Q: How does an antibody grip a surface where acidic side chains, which are costly to pull out of water, lie among hydrophobic ones? That is the problem posed by this site on a DUF1292 domain-containing protein from Anaerosolibacter.

The target sequence is: MKINKIREIEYLEESVEVTLDVEFDKDFTNRWELADPYILAVYTKGDDNCLDYVELLEQGMIVHGYEMNEDEMQQVSDFLDQYHVKEKIENGYKS

The starting antibody Fv is: VH: EVQLVESGGGLVQPGGSLRLSCAASGFLRKLYYISWVRQAPGKGLEWVSVIFHREKTKYADSVKGRFTISRHNSKNTLYLQMNSLRAEDTAVYYCARMGTREDVWGQGTTVTVSS VL: DIVMTQSPSFLSASVGDRVTITCRASQGIGKYVAWYQQKPGKAPKLLIYAAGQLKSGVPSRFSGSGSGTEFTLTISSLQPEDFATYYCQQALAGVPLTFGQGTKLEIK

Folding the sequences together gives this model.
Amino acid sequence: MKINKIREIEYLEESVEVTLDVEFDKDFTNRWELADPYILAVYTKGDDNCLDYVELLEQGMIVHGYEMNEDEMQQVSDFLDQYHVKEKIENGYKS
Amino acid sequence: EVQLVESGGGLVQPGGSLRLSCAASGFLRKLYYISWVRQAPGKGLEWVSVIFHREKTKYADSVKGRFTISRHNSKNTLYLQMNSLRAEDTAVYYCARMGTREDVWGQGTTVTVSS
Amino acid sequence: DIVMTQSPSFLSASVGDRVTITCRASQGIGKYVAWYQQKPGKAPKLLIYAAGQLKSGVPSRFSGSGSGTEFTLTISSLQPEDFATYYCQQALAGVPLTFGQGTKLEIK
């Protein structure tokens, strides 16, 4: 799994949604029949603005039977930290 | 604990309208992948509609153009607006989160379309 | 829409029997099949996801197999609580999540 960039940050009433462009190798893509995969990371809106959950989506739907392992979850967390996503959310996407 | 509760069912005449509600509790905000599924008396399950990420929607051919799925994030509520109702729309309507390793179903709400 | 065709529609069996229910998709759907159990007056419950993966808490006498267009649900030793209606569902992302017609399993 390779995370390329932030696709979009959407500010909602009680949460912030971050979509990430992701690439998988051909064997993984074929095994899971992926055509338009992306990662959805959801932050809760509140004092801490914490990362609530992360999912792999295919055309906007949960990939049936897929579950991110600890290494994949850490990759997502590290990417979000590297790009200061929590700070951007607190500041309304200024930095 | 995650729960879904349907409401808004009732008796309505052919050509009438009804709006069903699906209230979610214990879910995280932005509840995507929730479907409406119906079951006519003595019949099998029929998938009706789903809402995807970014408000993308899909409908069964039998309800396209008549039914509209929507959600209200601040209320953790999903809606099914049903217009131009027909006798064949008579069913128990469930809302369900599907497509994961876990499923969550409501208890269902009954819609009866009869003159 | 992807049509899911189950067989048989009705099955009569005794406690202890091995039963098999099949589901055929109108086009290839990989391993994206779920199996549900429904008892009268109740909402359905998930048994099997991704064609062969057992949901947590489901007894090991239930198993699923298949890929592409042909899928099976097997109960290795039928128990009294297994008399119910069973549905397959295609779960391929990006298309309607259609159900099979159902298989009613009754006690002989």

A: It has to cover the greasy parts while leaving the charges with partners or water. All structures and binding effects here are computed rather than measured, and may be mistaken. H: and L: mark the binder's heavy and light chains, target residues have no prefix, and numbering runs sequentially along each chain. The template is the best design so far.

Q: How does the design with H:Arg54 to Lys and L:Ala91 to Leu compare with the start in predicted affinity?

A: It outperforms the start and becomes the template. In CDR-H2, the arginine forms a salt bridge with Glu8 and a hydrogen bond to Thr19, whereas lysine pairs with both Glu8 and Glu10. In CDR-L3, leucine rests against His64 as alanine does, but offers more surface. Either swap could account for the gain.

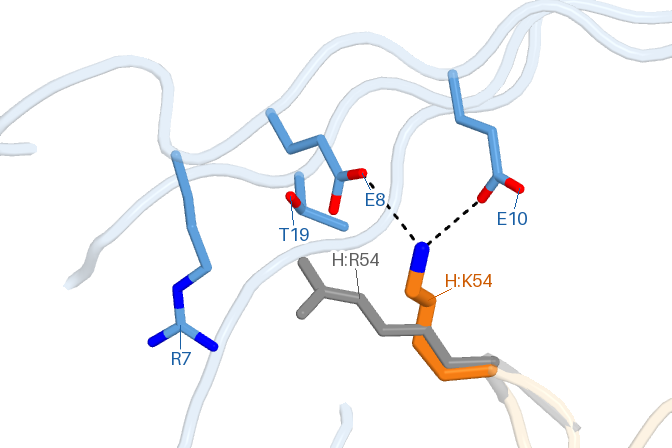
H:Arg54 to Lys is shown near Glu8, Glu10 and Thr19, with the old side chain gray, the new one orange and target residues blue. Dashes in these pictures mark polar contacts in a single prediction; the discussion ignores those that don't recur across predictions.

Q: How is the favourability of binding affected by H:Lys54 to Ala with H:Lys56 to Arg?

A: It is predicted to drop sharply, so the template stays. No reliable placement of the binder emerges. Alanine cannot pair with Glu8 and Glu10, which seems the likelier cause, since H:Lys56 only grazes Gln59.

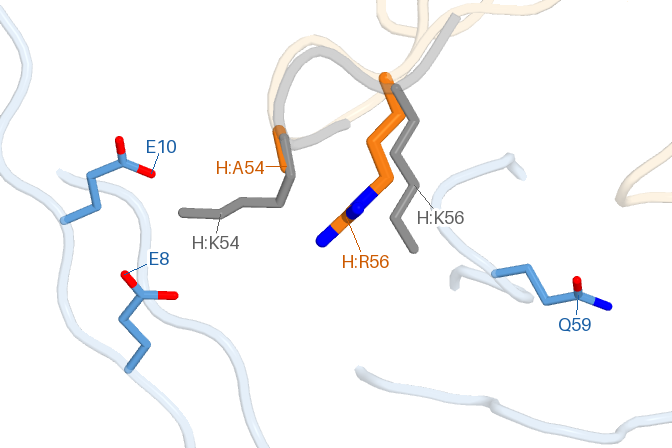
H:Lys54 to Ala and H:Lys56 to Arg are overlaid on the template's pose near Glu8, Glu10 and Gln59.

Q: In which direction do L:Gln53 to Lys and L:Ala93 to Pro push binding?

A: Upward, in the prediction, and both swaps join the template. The CDR-L2 glutamine has no lasting contact, while lysine hydrogen-bonds to the backbone of Gly65, although L:Tyr49 stops touching that residue. Proline keeps alanine's packing against Glu58 and Met61 and may stiffen CDR-L3.

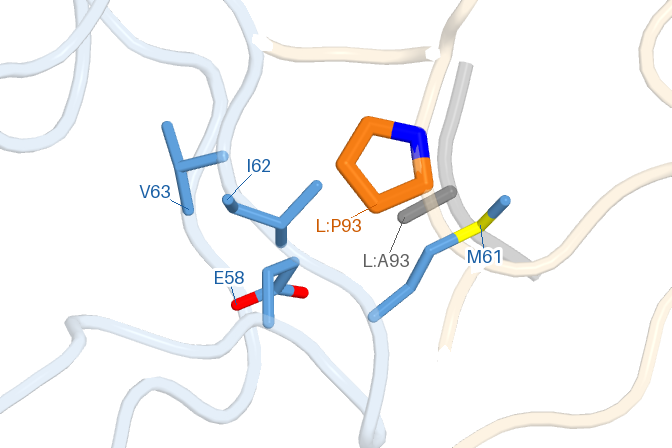
L:Ala93 to Pro is shown with Glu58 and Met61.

Q: Is binding better after H:Phe52 to Ile and L:Leu97 to Gly, or not?

A: Not better; it is predicted to be about the same, and the template stays. Isoleucine covers Gly60 and Met61 as phenylalanine does, suggesting that a ring is optional. Glycine gives up leucine's contact with Met61, and L:Pro93 leaves Met61 too, at little apparent net cost.

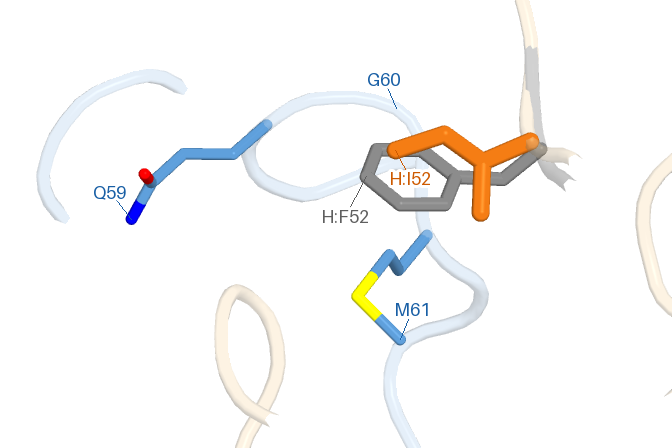
H:Phe52 to Ile is shown with Gly60 and Met61.

Q: How does H:Tyr32 to Gly with L:Leu91 to Ile compare with the template?

A: It falls short in predicted affinity and is set aside. The CDR-H1 tyrosine lies against Glu17 and hydrogen-bonds to it; glycine does neither, and neighbouring H:Tyr33 loses Leu57. Isoleucine still touches His64, now joined by L:Tyr49, so the heavy-chain losses look the more probable cause.

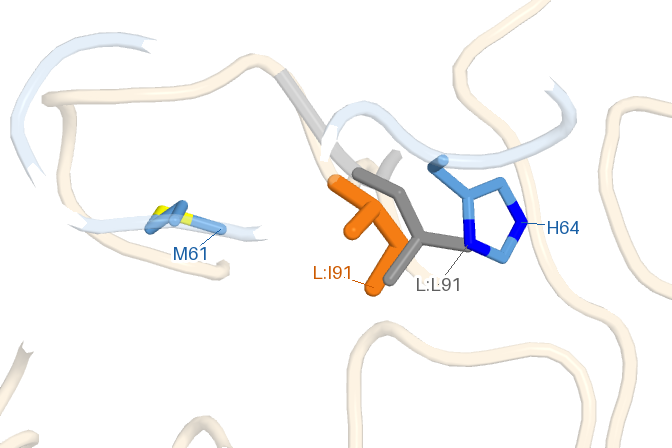
L:Leu91 to Ile is shown with Met61 and His64.

Q: What happens to the favourability of binding with L:Tyr32 to Met and L:Pro93 to Lys?

A: It goes down in the model, so neither is kept. This CDR-L1 tyrosine hydrogen-bonds to the backbone of Trp32 and nestles against Trp32, Val63 and His64. Methionine retains only the Trp32 packing. Lysine trades proline's hold on Glu58 and Met61 for glancing contact with Glu33 and Gln59, so its charge finds no firm partner. Elsewhere, L:Tyr49 gains a hydrogen bond to Glu67, and H:Arg29 loses a salt bridge with Asp52.

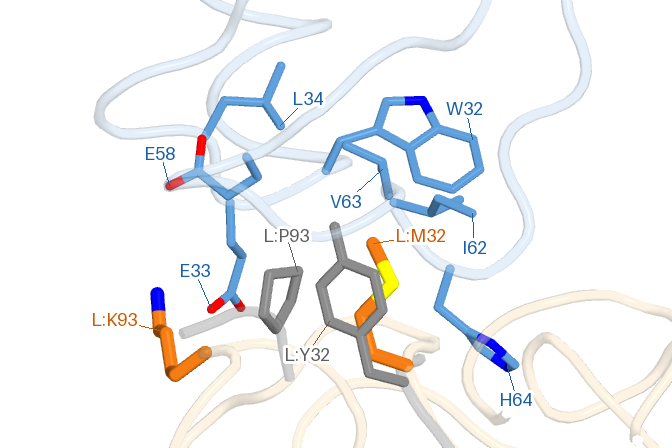
L:Pro93 to Lys and L:Tyr32 to Met are shown with Trp32, Glu33, Glu58, Val63 and His64.

Q: Which way do H:Tyr32 to Glu, L:Leu91 to Ile and L:Gly94 to Leu move binding?

A: Steeply downward, by prediction, and the template stands. Without a trustworthy pose, the reasons are guesses. Glutamate would put a negative charge beside Glu17, and leucine might crowd a spot where glycine just brushes Gln59 and Met61.

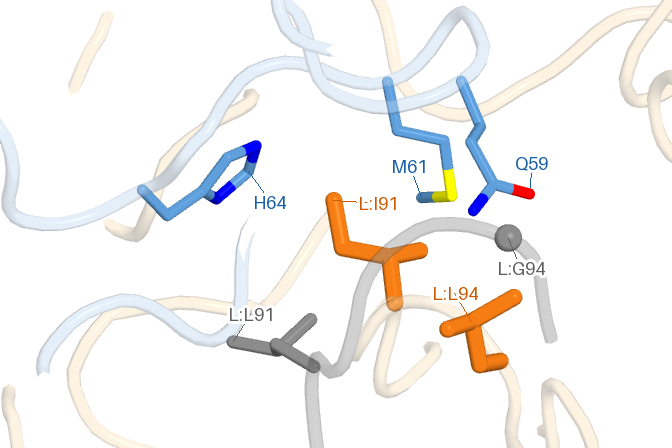
L:Leu91 to Ile and L:Gly94 to Leu are shown with Gln59, Met61 and His64.

Q: Is binding better with L:Gly28 to Asp and L:Tyr32 to His?

A: No, it is predicted to be worse, and both are dropped. Aspartate brings a like charge close to Glu33, which glycine hardly reaches, and the backbone of L:Gly30 loses its hydrogen bond there. Histidine preserves the Trp32 contacts but not those with Val63 and His64. L:Tyr49 again bonds to Glu67, yet repulsion and lost packing plausibly outweigh that.

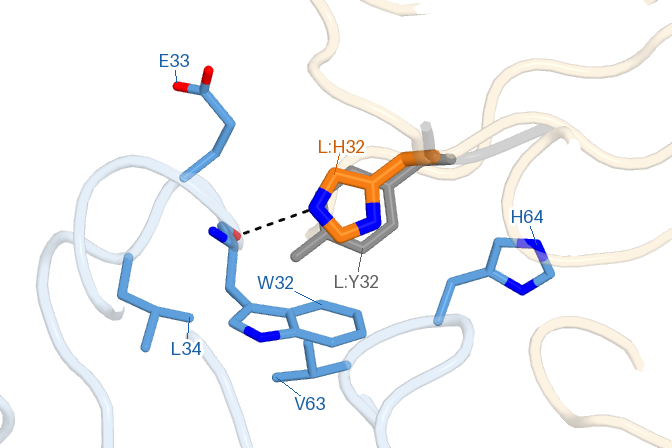
L:Tyr32 to His is shown with Trp32, Val63 and His64.

Q: How does a design with H:Tyr32 to Asn, H:Gly99 to Pro and L:Pro93 to Thr measure up?

A: It closely matches the template in predicted affinity and does not replace it. Asparagine loses Glu17, while H:Arg29 lets go of Asp52 and L:Leu97 of Met61. In CDR-H3, however, proline keeps glycine's backbone hydrogen bond to His64 and adds packing there, and H:Met98 reaches Met61 and Ile62. Threonine maintains contact with Glu58 and Met61. The gains and losses may cancel.

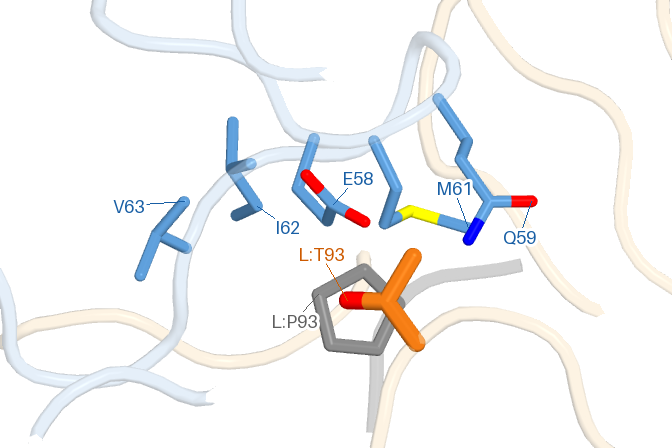
L:Pro93 to Thr is shown with Glu58 and Met61.

Q: How do H:Tyr33 to Phe, L:Tyr32 to Trp and L:Pro93 to Ile affect the favourability of binding?

A: It falls a long way in the prediction, and none is kept. H:Tyr33 sits on Leu57, Met61 and Ile62, and in some designs hydrogen-bonds to Glu55, which phenylalanine's side chain cannot do. Tryptophan and isoleucine may fit their sites poorly. No dependable pose is available to separate these possibilities.

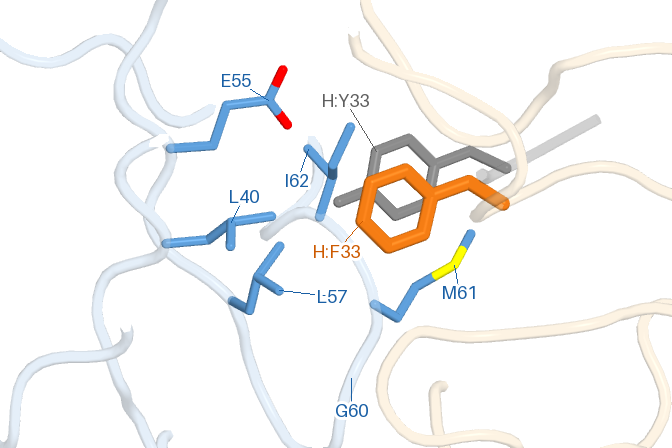
H:Tyr33 to Phe is shown with Glu55, Leu57, Met61 and Ile62.

Q: In which direction do H:His53 to Arg and H:Arg101 to Lys push binding?

A: Nowhere much; predicted binding stays put, as does the template. Histidine hydrogen-bonds to Glu17 and Tyr38 and fits against Tyr38, Leu40, Leu57 and Gly60. Arginine keeps Leu40 and Gly60, including a backbone hydrogen bond to the latter, forms salt bridges with Glu17 and Glu55, and hydrogen-bonds to Tyr53. Lysine, though, loses the CDR-H3 salt bridge with Glu67. Some packing appears elsewhere, while H:Arg29 loses Asp52 and H:Tyr32 its bond to Glu17. It looks like an even trade.

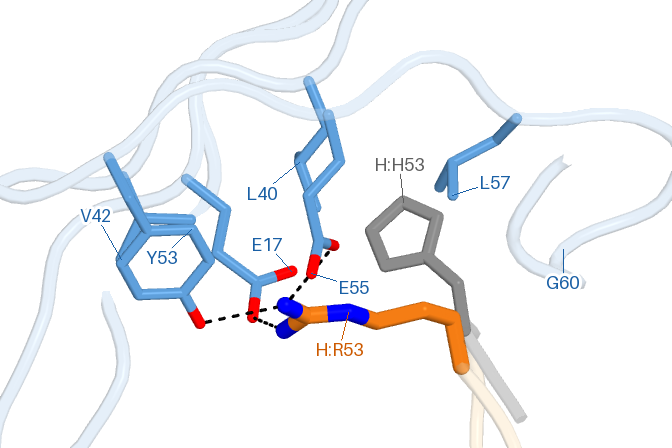
H:His53 to Arg is shown with Glu17, Leu40, Tyr53 and Glu55.

Q: Is binding better after H:Val50 to Trp and L:Gly94 to Phe, or not?

A: It is predicted to be far worse, so the template holds. The valine has no stable target contact and the glycine only skims Gln59 and Met61, so lost contacts do not explain it. The pose is unresolved, but large rings might distort the loops or obstruct the target.

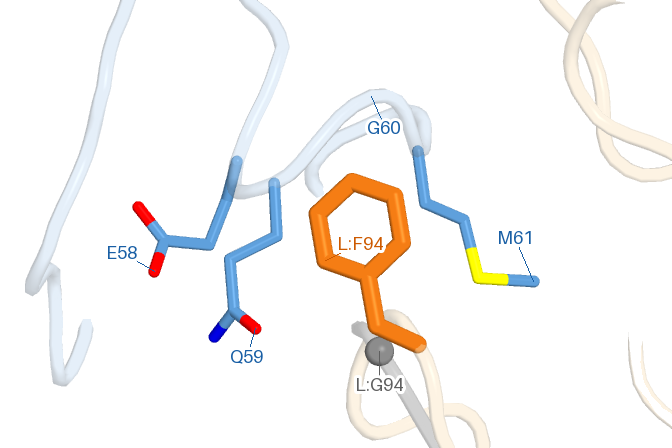
L:Gly94 to Phe is overlaid on the template's pose near Gln59 and Met61.

Q: How does L:Pro93 to Glu with L:Leu97 to Phe compare with the template?

A: It falls far short in predicted affinity and is discarded. The binder cannot be placed with confidence. Glutamate may be repelled by Glu58, which proline lies against, and phenylalanine may be too bulky for leucine's place beside Met61.

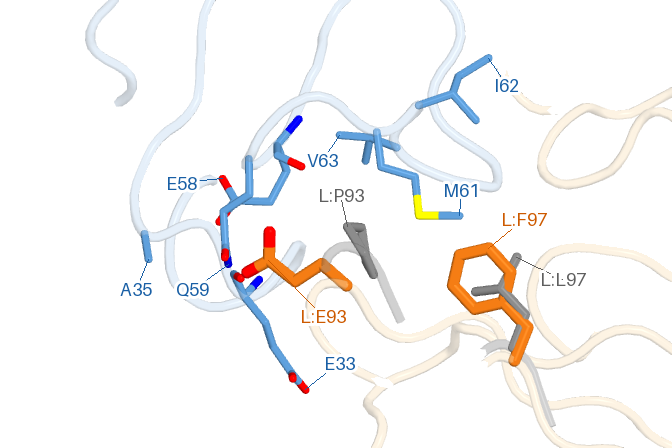
L:Pro93 to Glu and L:Leu97 to Phe are overlaid on the template's pose near Glu58 and Met61.

Q: How does the favourability of binding respond to H:Tyr33 to Met and H:Phe52 to Asp?

A: It plunges in the model, and the template is unchanged. The original rings together cover Leu57, Gly60, Met61 and Ile62. There is no convincing new pose, but removing both and bringing a charge to this hydrophobic patch is probably costly.

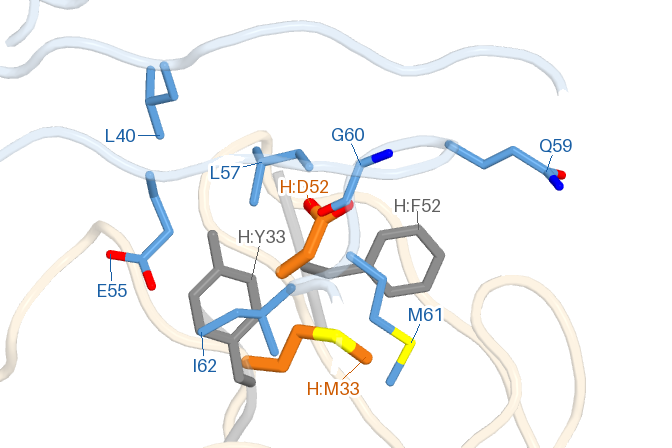
H:Tyr33 to Met and H:Phe52 to Asp are overlaid on the template's pose near Leu57, Gly60, Met61 and Ile62.

Q: Which way do H:Phe52 to Asn and H:Gly99 to Asp push binding?

A: Far downward, as computed, so neither carries forward. Asparagine leaves Gly60 and Met61 and merely grazes Gln59. Aspartate touches Ile62 but loses glycine's backbone bond to His64. H:Tyr33 also loses Leu57, and H:Arg29 loses Asp52. New contacts from H:Thr100 to His64 and H:Arg101 to Glu55 apparently cannot make up for these losses.

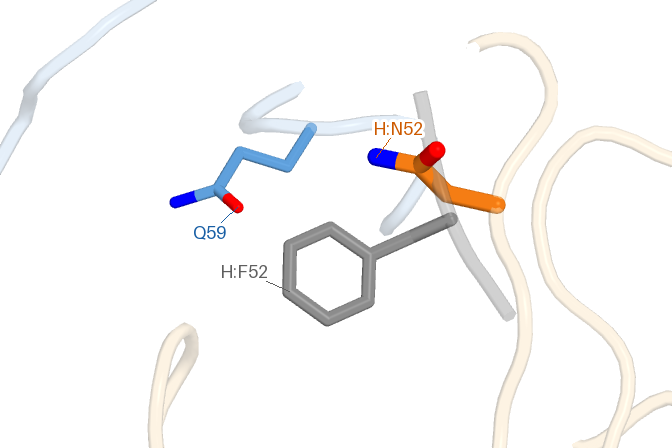
H:Phe52 to Asn is shown near Gln59, with the template overlaid on the new pose.

Q: Is binding better after H:Lys30 to Arg, H:Thr100 to Asp and L:Leu92 to Phe, or not?

A: Better, yes, in the prediction, and this becomes the template. Lysine scarcely reaches Tyr53, whereas arginine forms a salt bridge with Glu55. Phenylalanine lies against Glu33, which leucine only brushes, and L:Leu91 picks up Met61 as L:Pro93 releases it. Aspartate loses threonine's packing on Ile62 and sits near the like charge of Glu55, so it may be a cost that the other swaps cover.

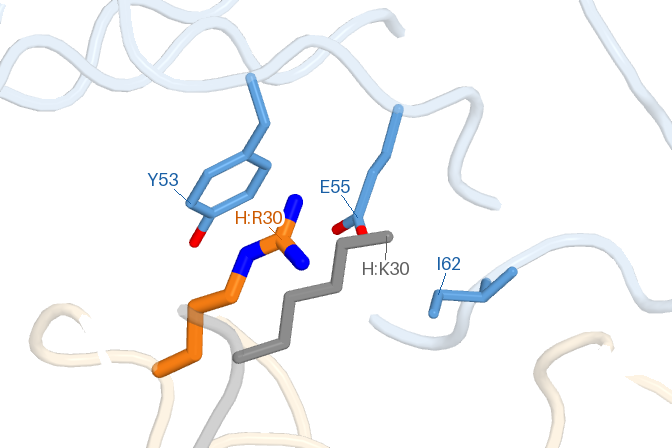
H:Lys30 to Arg is shown with Tyr53, Glu55 and Ile62.

Q: Which design is best overall?

A: That latest template, whose sequence is: VH: EVQLVESGGGLVQPGGSLRLSCAASGFLRRLYYISWVRQAPGKGLEWVSVIFHKEKTKYADSVKGRFTISRHNSKNTLYLQMNSLRAEDTAVYYCARMGDREDVWGQGTTVTVSS VL: DIVMTQSPSFLSASVGDRVTITCRASQGIGKYVAWYQQKPGKAPKLLIYAAGKLKSGVPSRFSGSGSGTEFTLTISSLQPEDFATYYCQQLFPGVPLTFGQGTKLEIK

It carries H:Lys30 to Arg, H:Arg54 to Lys, H:Thr100 to Asp, L:Gln53 to Lys, L:Ala91 to Leu, L:Leu92 to Phe and L:Ala93 to Pro. It is predicted to bind far better than the start, with moderate confidence in the modelled interface.

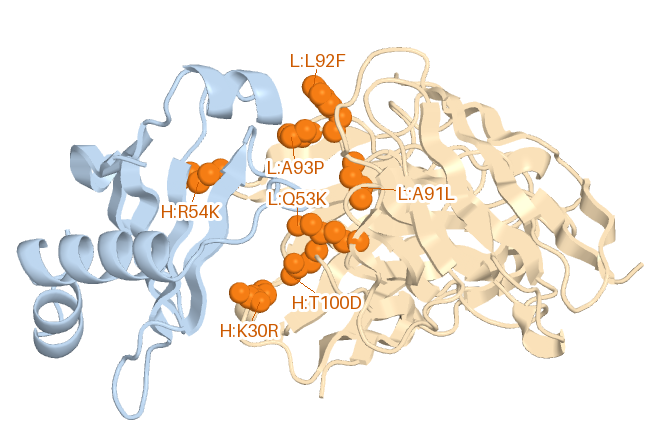
The final complex is shown with the target pale blue, the binder pale orange and side chains that differ from the start as orange spheres.

Q: What does this target want from a binder?

A: The swaps come in groups, so individual roles are inferred. The predictions favour hydrophobic cover over Leu57, Gly60, Met61 and Ile62, supplied by H:Tyr33 and a nonpolar side chain at H:52, with H:His53 alongside. They favour L:Tyr32 spanning Trp32, Val63 and His64, with L:Leu91 and the backbone at H:99 also meeting His64, and a compact, uncharged residue at L:93.

Around that core, they favour positive charges that reach a partner: H:Lys54 at Glu8 and Glu10, H:Arg30 at Glu55, and L:Lys53 at the Gly65 backbone. They argue against polar replacements at H:52, bulk at L:94, and removing the charge at H:54. New acidic residues near the target's glutamates generally accompany poorer predictions too, with H:Asp100 the exception, in a design that also gives Glu55 an arginine partner.